Designing a minibinder against a Bacteroidota thioredoxin family protein

A tryptophan in a loop, just ahead of a Cys-Pro-Pro-Cys motif, is the most distinctive residue of this site on a thioredoxin family protein from Bacteroidota. Prolines and phenylalanines add to the nonpolar surface around it, and several basic side chains lie within the site as well.

Target sequence: MKNYLLLILTVAFTAFISCSQNKSSNEHGWINNYEKGLEIAKQENKHVFLFFTGSDWCPPCKKLHHDVLETPEFEQFAKDNLVLVLMDFPRKPENKLSAEQTKYNKSMSRKFAVRGFPTAVILDKDGKEINRWVGYRPTDLQSTLDKYRDAIK

Starting binder sequence: YYRRVLYRYRRNPRLYRRMRRVYFRLLREGNEDLAEMFLEMVENLDPDYDSEDLEEQLDFIVDFLRDLA

The two are predicted to dock like this:
């Protein structure tokens, strides 16, 4: 009977392994699953940054990525405060996602009523949408970061 | 509404005509919700991008809406 309590602990241990597989979403912790992102946000008491993008066809998406999302300032802010979730819609054959991920990303765009690219959504750890931004007009880095900082306060 | 959205593309007549064709096709098919979505997505484009970039973004929008239909 006590052995089943040890099995529960080993299940929790495998959950730890699943968290370390989180590395596959990438360098900087981008993951490709919103439900998992929300679970991590609850565990770590963070917000979710849900980013809808067209990595290989969307010029304003590429510009936002370069101007903001690749910066050390954003990376540090995100490390402390956000779980990063990427919903990409590539069009070039060499960048094609799996059929399953493509279908999932489309379903998420429907769920969040996405009407333009890029779309950045900040949600709290309970999945409540706090704010969103559609499109990107280049401004300075601090102006953009302040919008994200203000959304989580 | 649609005239205000598409007027931004008046200097790109090929793109303007394509956008009008898509919008009115959706209406003729009885897909009023998709026609409205199309206009919202076009409204969120930046018309100052060059024509090739805008055509690529429009290609995505058309395919995206087709998948919802």
């Amino acid at each position: 009977m006590k052995n089943y309590l040890l099995l529960i602990l080993t299940v929790a241990f495998t959950a730890f392994i699943s968290c370390s597989q989180n590395k596959s979403s990438n360098e900087h912790g981008w993951i490709n699953n919103y439900e998992k992102g929300l679970e991590i946000a609850k565990q770590e008491n963070k917000h979710v940054f849900l980013f809808f993008t067209g990595s290989d066809w969307c010029p304003p998406c590429k510009k936002l990525h370069h101007d903001v999302l690749e910066t050390p300032e954003f990376e540090q802010f995100a490390k402390d405060n956000l779980v990063l979730v990427l919903m990409d819609f590539p069009r070039k054959p060499e960048n094609k996602l799996s059929a399953e991920q493509t279908k999932y990303n489309k379903s998420m765009s429907r769920k969040f009523a996405v009407r333009g690219f890029p779309t950045a959504v900040i949600l709290d750890k309970d999945g409540k949408e706090i704010n969103r931004w559609v499109g990107y007009r280049p401004t300075d880095l601090q102006s953009t970061l302040d919008k994200y900082r203000d959304a989580i306060k | 509404y649609y005239r205000r959205v598409l007027y931004r593309y008046r200097r790109n007549p090929r793109l303007y005509r394509r956008m009008r064709r898509v919008y009115f096709r959706l209406l003729r098919e009885g897909n009023e919700d998709l026609a409205e979505m199309f206009l919202e997505m076009v409204e969120n484009l930046d018309p100052d991008y060059d024509s090739e970039d805008l055509e690529e973004q429009l290609d995505f929008i058309v395919d995206f809406l087709r998948d919802l239909a």

The 69-residue binder met the target mainly through its third and fourth helices. Helix 3 lay against the target's Arg115, while helix 4 ran past the target's Pro59, Trp57, Phe89, Arg91 and Lys106. Every replacement below was made in the binder, and each design was compared with the template, meaning the best design up to that point. All structures and binding effects were computed, and only experiments could confirm them.

Design 1. Asp53Phe gave a large predicted loss. In the template, Asp53 on helix 4 packed against the target's Pro59. Aromatic rings often stack well on proline, but this variant could not be placed reliably on the target. The ring may have been too bulky for the position. The starting design remained the template.

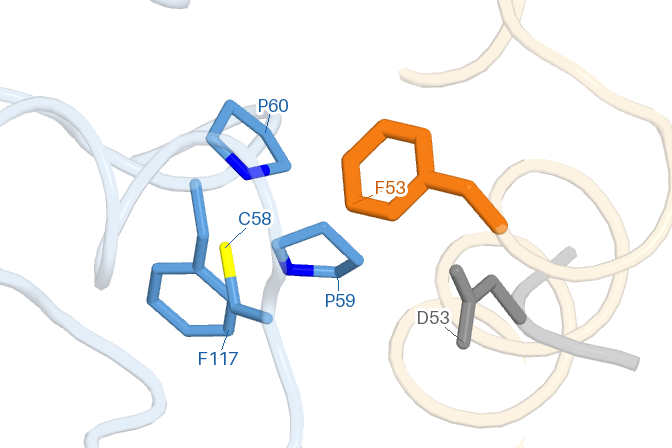
Asp53Phe near the target's Cys58, Pro59, Pro60 and Phe117, with the old side chain gray, the new one orange and target residues blue. The close-ups each come from a single predicted structure, whose polar contacts are dashed; the text goes by what most predictions agree on, which may be fewer bonds.

Design 2. With Glu40Lys and Glu56Lys, the modelled interface deteriorated sharply. Glu40 on helix 3 had formed a salt bridge with the target's Arg115, and Glu56 on helix 4 had rested on the target's Trp57. No dependable binding arrangement emerged. Both replacements reversed a charge on a face that met basic residues, but this design could not separate their effects. Neither was kept.

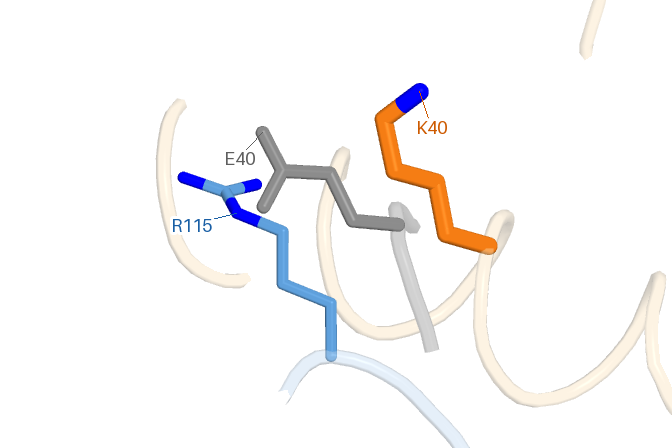
Glu40Lys beside the target's Arg115.

Design 3. Glu40Asp with Glu56Lys was expected to reduce affinity greatly. Aspartate preserves the negative charge but is one methylene shorter, so it might have struggled to reach the target's Arg115. The complex was too uncertain to check this, and the lysine introduced near the target's Trp57 could equally have been responsible. The template stayed unchanged.

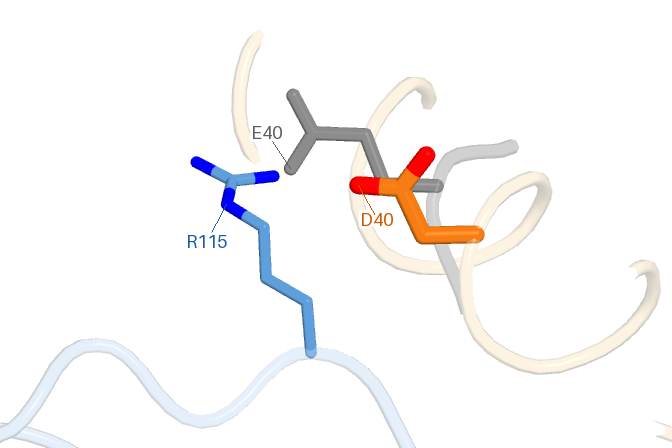
Glu40Asp and the target's Arg115.

Design 4. Glu40Lys alone produced a large predicted loss. The model no longer settled on a clear complex, probably because a salt bridge with the target's Arg115 had been exchanged for two positive charges side by side. This replacement was therefore sufficient to account for the result of design 2, whatever Glu56Lys had added. Glu40 was retained.

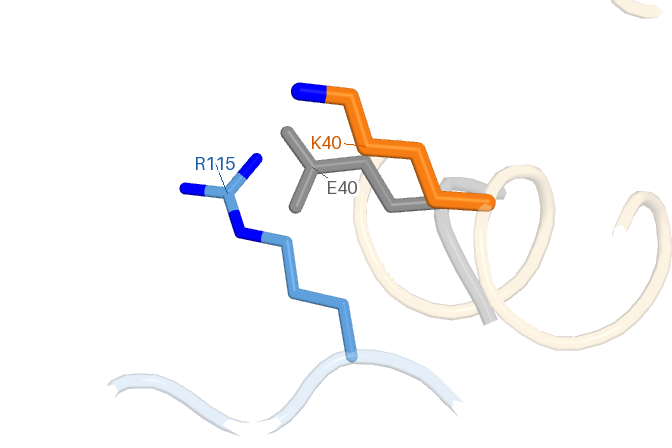
The Glu40Lys replacement next to the target's Arg115.

Design 5. The modelled interface deteriorated severely with Glu56Asp and Gln57Asn. Both original residues had packed on the target's Trp57, and Gln57 had also touched the target's Pro59. Each replacement kept the functional group while shortening the side chain, which could have withdrawn carbon from those rings. Aspartate and asparagine also favor helices less. With the binder's placement unresolved, these explanations stayed tentative, and the pair was dropped.

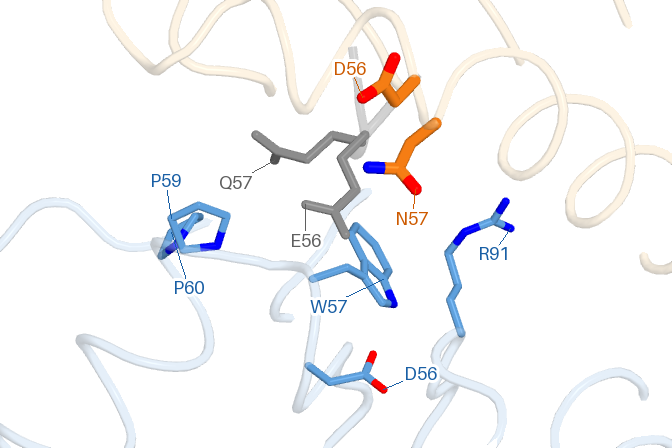
Gln57Asn and Glu56Asp, laid onto the earlier design's pose, with the target's Asp56, Trp57, Pro59, Pro60 and Arg91.

Design 6. Phe60Tyr brought a large predicted loss. The binder's Phe60, on helix 4, had nestled among the target's Trp57, Phe89, Arg91 and Phe117. Tyrosine adds only a hydroxyl, yet the variant yielded no trustworthy complex. A plausible inference is that this largely aromatic pocket had no room for the hydroxyl, or no hydrogen-bond partner to repay its burial. Phenylalanine stayed.

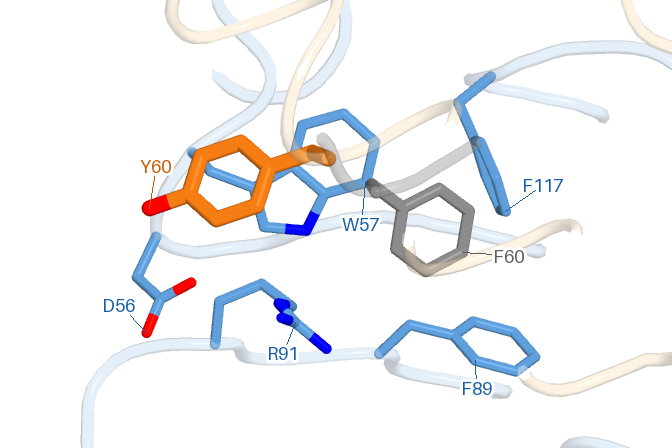
Phe60Tyr among the target's Asp56, Trp57, Phe89, Arg91 and Phe117.

Design 7. Glu40Ala with Leu68Val was expected to weaken binding greatly. Alanine could not supply the salt bridge to the target's Arg115, whereas Leu68, near the binder's C terminus, had only grazed the target's Arg110. The missing carboxylate seemed the likelier cause, although the paired change and an ill-defined complex left that unproven. Both were discarded.

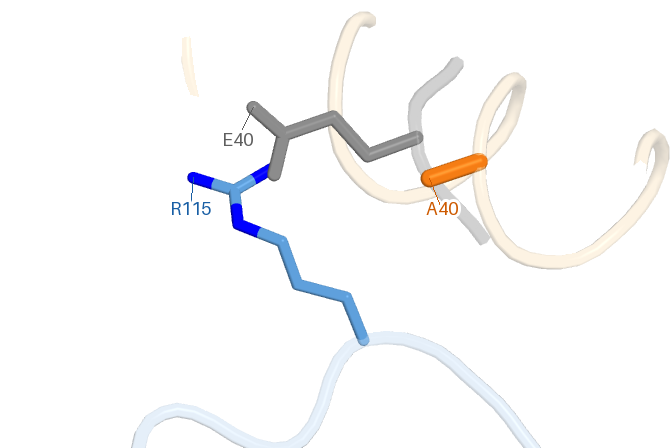
Glu40Ala facing the target's Arg115.

Design 8. Glu56Arg with Asp63Glu left predicted affinity essentially unchanged. Arg56 gave up the packing on the target's Trp57 and only brushed the target's Arg91. Further along helix 4, Glu63 preserved the salt bridge that Asp63 had made with Arg91, and the binder's Met41 gained contact with the target's Phe117. Position 56 could thus carry a positive charge, at least in this combination. With no advantage predicted, the template stood.

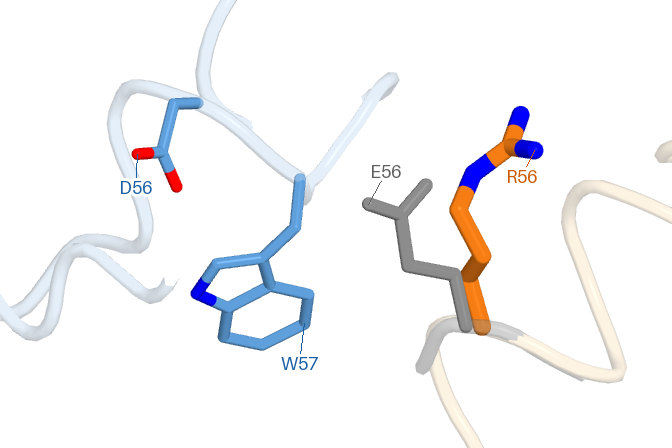
Glu56Arg near the target's Asp56 and Trp57.

Design 9. Glu56Met with Leu68Val resulted in a predicted loss. Although methionine often suits an aromatic neighbor, Met56 made only glancing contact with the target's Trp57, less than glutamate had. Val68 packed more fully on the target's Arg110 than leucine had. Weaker packing on the tryptophan was an incomplete explanation, since design 8 had lost that contact without an overall penalty. Neither replacement went forward.

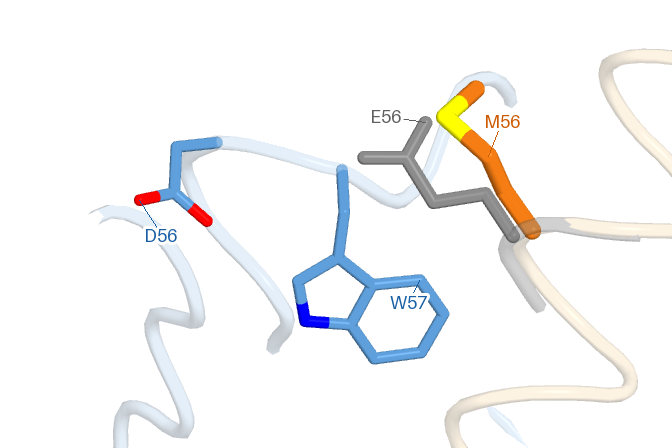
Glu56Met beside the target's Asp56 and Trp57.

Design 10. The modelled interface deteriorated with Asp67Ala. Near the end of helix 4, Asp67 had packed against the target's Lys106 and formed a salt bridge with it. Alanine has no carboxylate to offer, and the binder's position became uncertain. This single replacement suggested that the charge pair helped secure that end of the helix, and aspartate was kept.

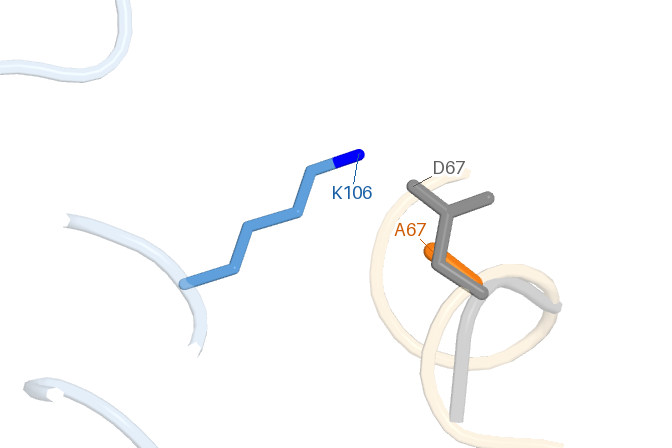
Asp67Ala opposite the target's Lys106.

Design 11. Glu56Tyr was expected to reduce affinity substantially. A tyrosine could in principle have stacked on the target's Trp57, where glutamate had packed, but no convincing complex was obtained. The rigid ring may have fitted less easily than a flexible side chain, though there were no reliable contacts to test that idea. The template kept Glu56.

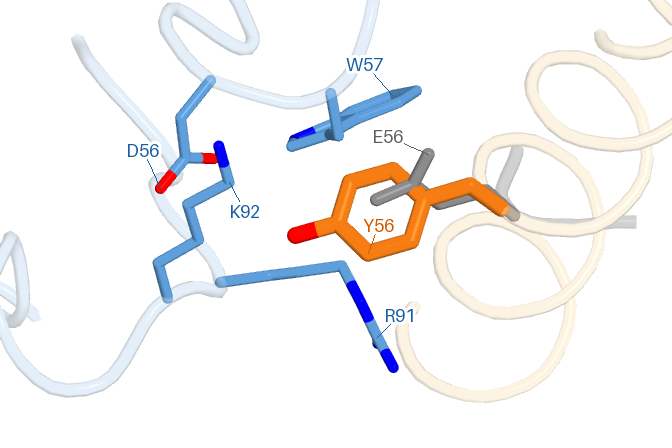
Glu56Tyr with the target's Asp56, Trp57, Arg91 and Lys92.

Design 12. A large predicted loss followed Phe60Leu and Asp63Ala. Leucine is nonpolar but lacks the flat ring that had lain among the target's Trp57, Phe89 and Phe117. Alanine removed the acid that had paired with the target's Arg91. Either change could have loosened the middle of helix 4, and the poorly determined complex did not distinguish them. Both were set aside.

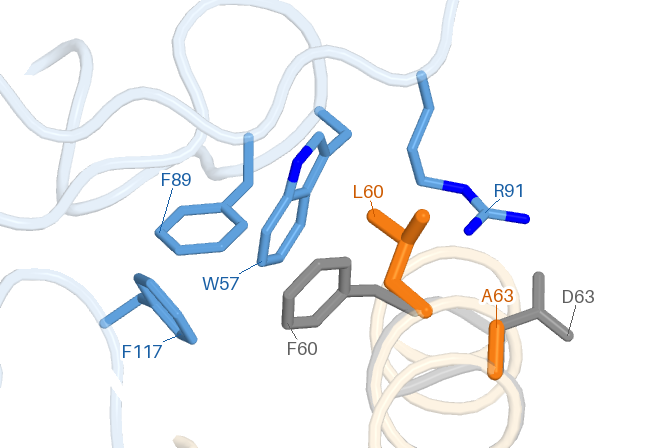
Phe60Leu and Asp63Ala, laid onto the earlier design's pose, with the target's Trp57, Phe89, Arg91 and Phe117.

Design 13. With Glu56Leu and Asp67Glu, the modelled interface deteriorated markedly. Leucine put a branched, nonpolar group where glutamate had met the target's Trp57, and Glu67 lengthened the acid facing the target's Lys106. The binder found no secure placement. Keeping the charge at position 67 was not enough in this pairing, but the fault may have lain with Leu56. The starting design was still the template.

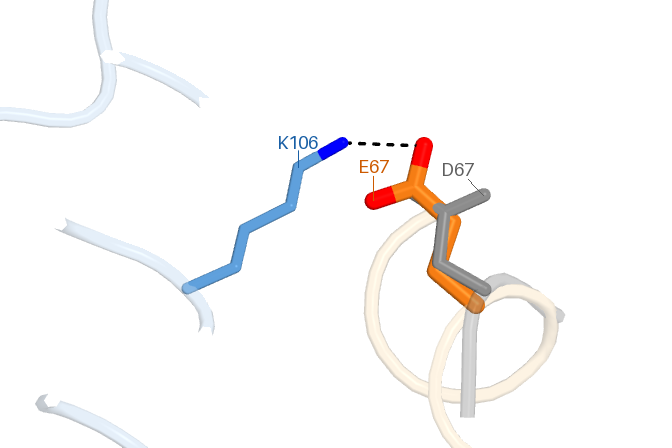
Asp67Glu near the target's Lys106.

Design 14. Gln57Met gave a predicted gain. The binder's Met57 packed on the target's Trp57 and Pro59, just as glutamine had, so the partners were the same and the chemistry differed. Methionine has a similar reach but replaces the polar amide with a thioether, which probably suited these rings better and cost less to remove from water. This design became the template.

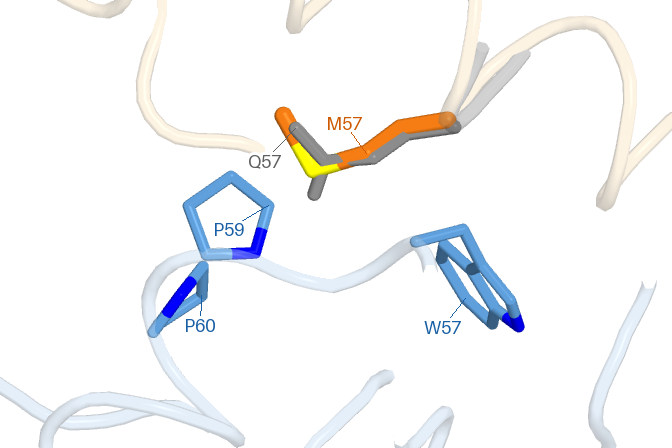
Gln57Met against the target's Trp57, Pro59 and Pro60.

Design 15. The modelled interface improved with Met37Ile. On helix 3, Ile37 packed against the target's Arg115 as methionine had, while the binder's Phe64 gained contact with the target's Phe117. The less flexible isoleucine may have supported the arginine's aliphatic stem better or subtly adjusted the helices, but its own contacts did not explain the result. The new template carried Ile37 and Met57.

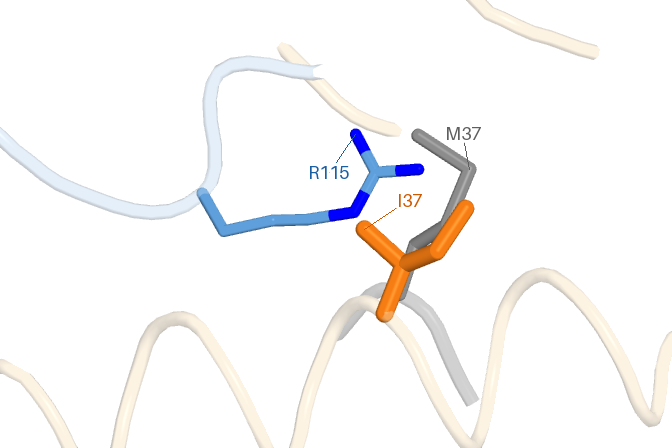
Met37Ile alongside the target's Arg115.

Design 16. Asp53Asn with Asp67Ser led to a large predicted loss. Asn53 still packed on the target's Pro59, and Ser67 still touched the target's Lys106, but the salt bridge was gone. The binder's Met57 picked up the target's Pro60, while its Phe64 lost the target's Phe117. The broken charge pair echoed design 10, although neutralizing Asp53 may also have contributed. Both aspartates were retained.

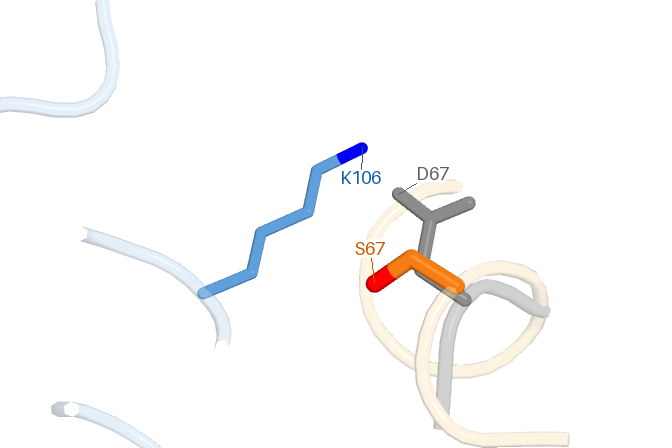
Asp67Ser beside the target's Lys106.

Design 17. Asp53Glu made no appreciable difference to predicted affinity. Glutamate packed on the target's Pro59 as aspartate had and kept the negative charge. The position apparently accepted a modest, flexible extension, in contrast to the bulky ring of design 1. The template remained design 15.

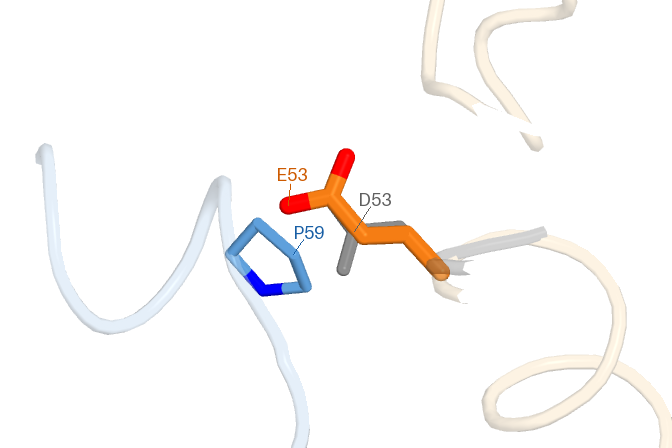
Asp53Glu next to the target's Pro59.

Design 18. Met41Phe with Phe64Asn was expected to enhance affinity. On helix 3, Met41 had touched the target's Arg115 and Phe117, and Phe41 extended that packing to Val114 and Gly116. On helix 4, Asn64 gave up the phenylalanine's contacts with the target's Ser109 and Phe117 and only skimmed Lys106. Elsewhere, the binder's Glu56 gained a salt bridge with the target's Arg91, Met57 reached the target's Pro60, and Asp67 made a backbone hydrogen bond with the target's Arg110, on which Leu68 no longer packed. The smaller residue at 64 may have made room for the ring at 41, but neither replacement was tested alone. Both were kept.

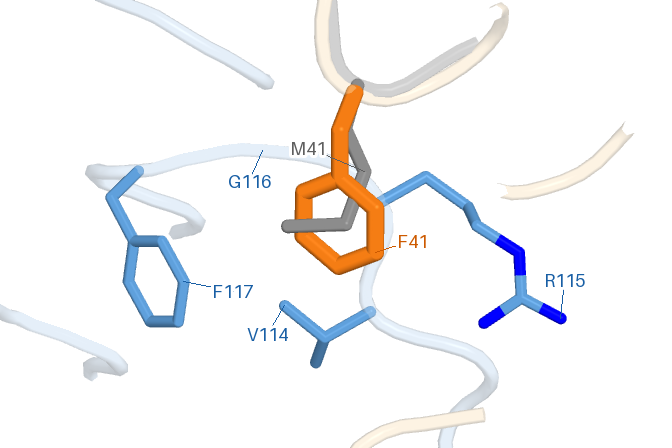
Met41Phe against the target's Val114, Arg115, Gly116 and Phe117.

Design 18 was the best overall, combining Met37Ile, Met41Phe, Gln57Met and Phe64Asn. Its interface was modelled with confidence and represented a large predicted gain over the start.

Final binder sequence: YYRRVLYRYRRNPRLYRRMRRVYFRLLREGNEDLAEIFLEFVENLDPDYDSEDLEEMLDFIVDNLRDLA

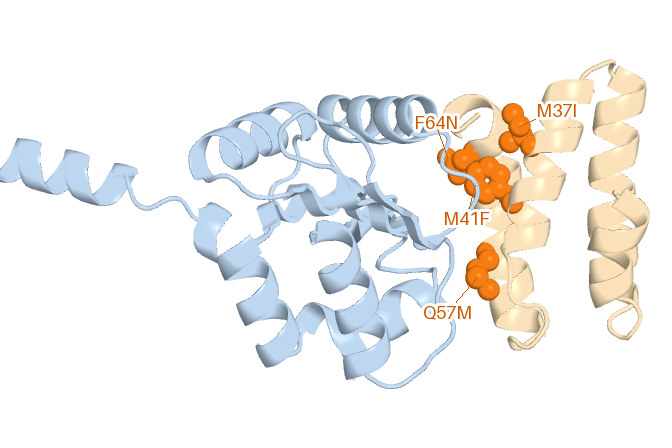
The whole final complex, with the target pale blue, the binder pale orange and the side chains that differ from the start shown as orange spheres.

The predictions favored a binder with close nonpolar packing flanked by acidic side chains. On helix 4, that meant phenylalanine at position 60, among the target's Trp57, Phe89, Arg91 and Phe117, and methionine at 57, against the target's Trp57, Pro59 and Pro60. On helix 3, the target's loop from Val114 to Phe117 was best served by isoleucine at 37 and phenylalanine at 41, the latter supported only in combination with asparagine at 64. The binder's Asn44 hydrogen-bonded to the backbone of the target's Arg115 and its Tyr49 covered the prolines, though neither was varied.

The favored acids were Glu40, paired with the target's Arg115, and Asp67, paired with the target's Lys106. Position 53 accepted either acid. Glutamate at 56 bridged to the target's Arg91 in the final model, although arginine there had been tolerated alongside Glu63.

The predictions argued against reversing the charge at 40, removing it at 67, adding a hydroxyl at 60, or placing the aromatic rings tried at 53 and 56. Shortening positions 56 and 57 together was also disfavored. Nonpolar side chains were not helpful everywhere, and appeared to pay only where their shape matched the target.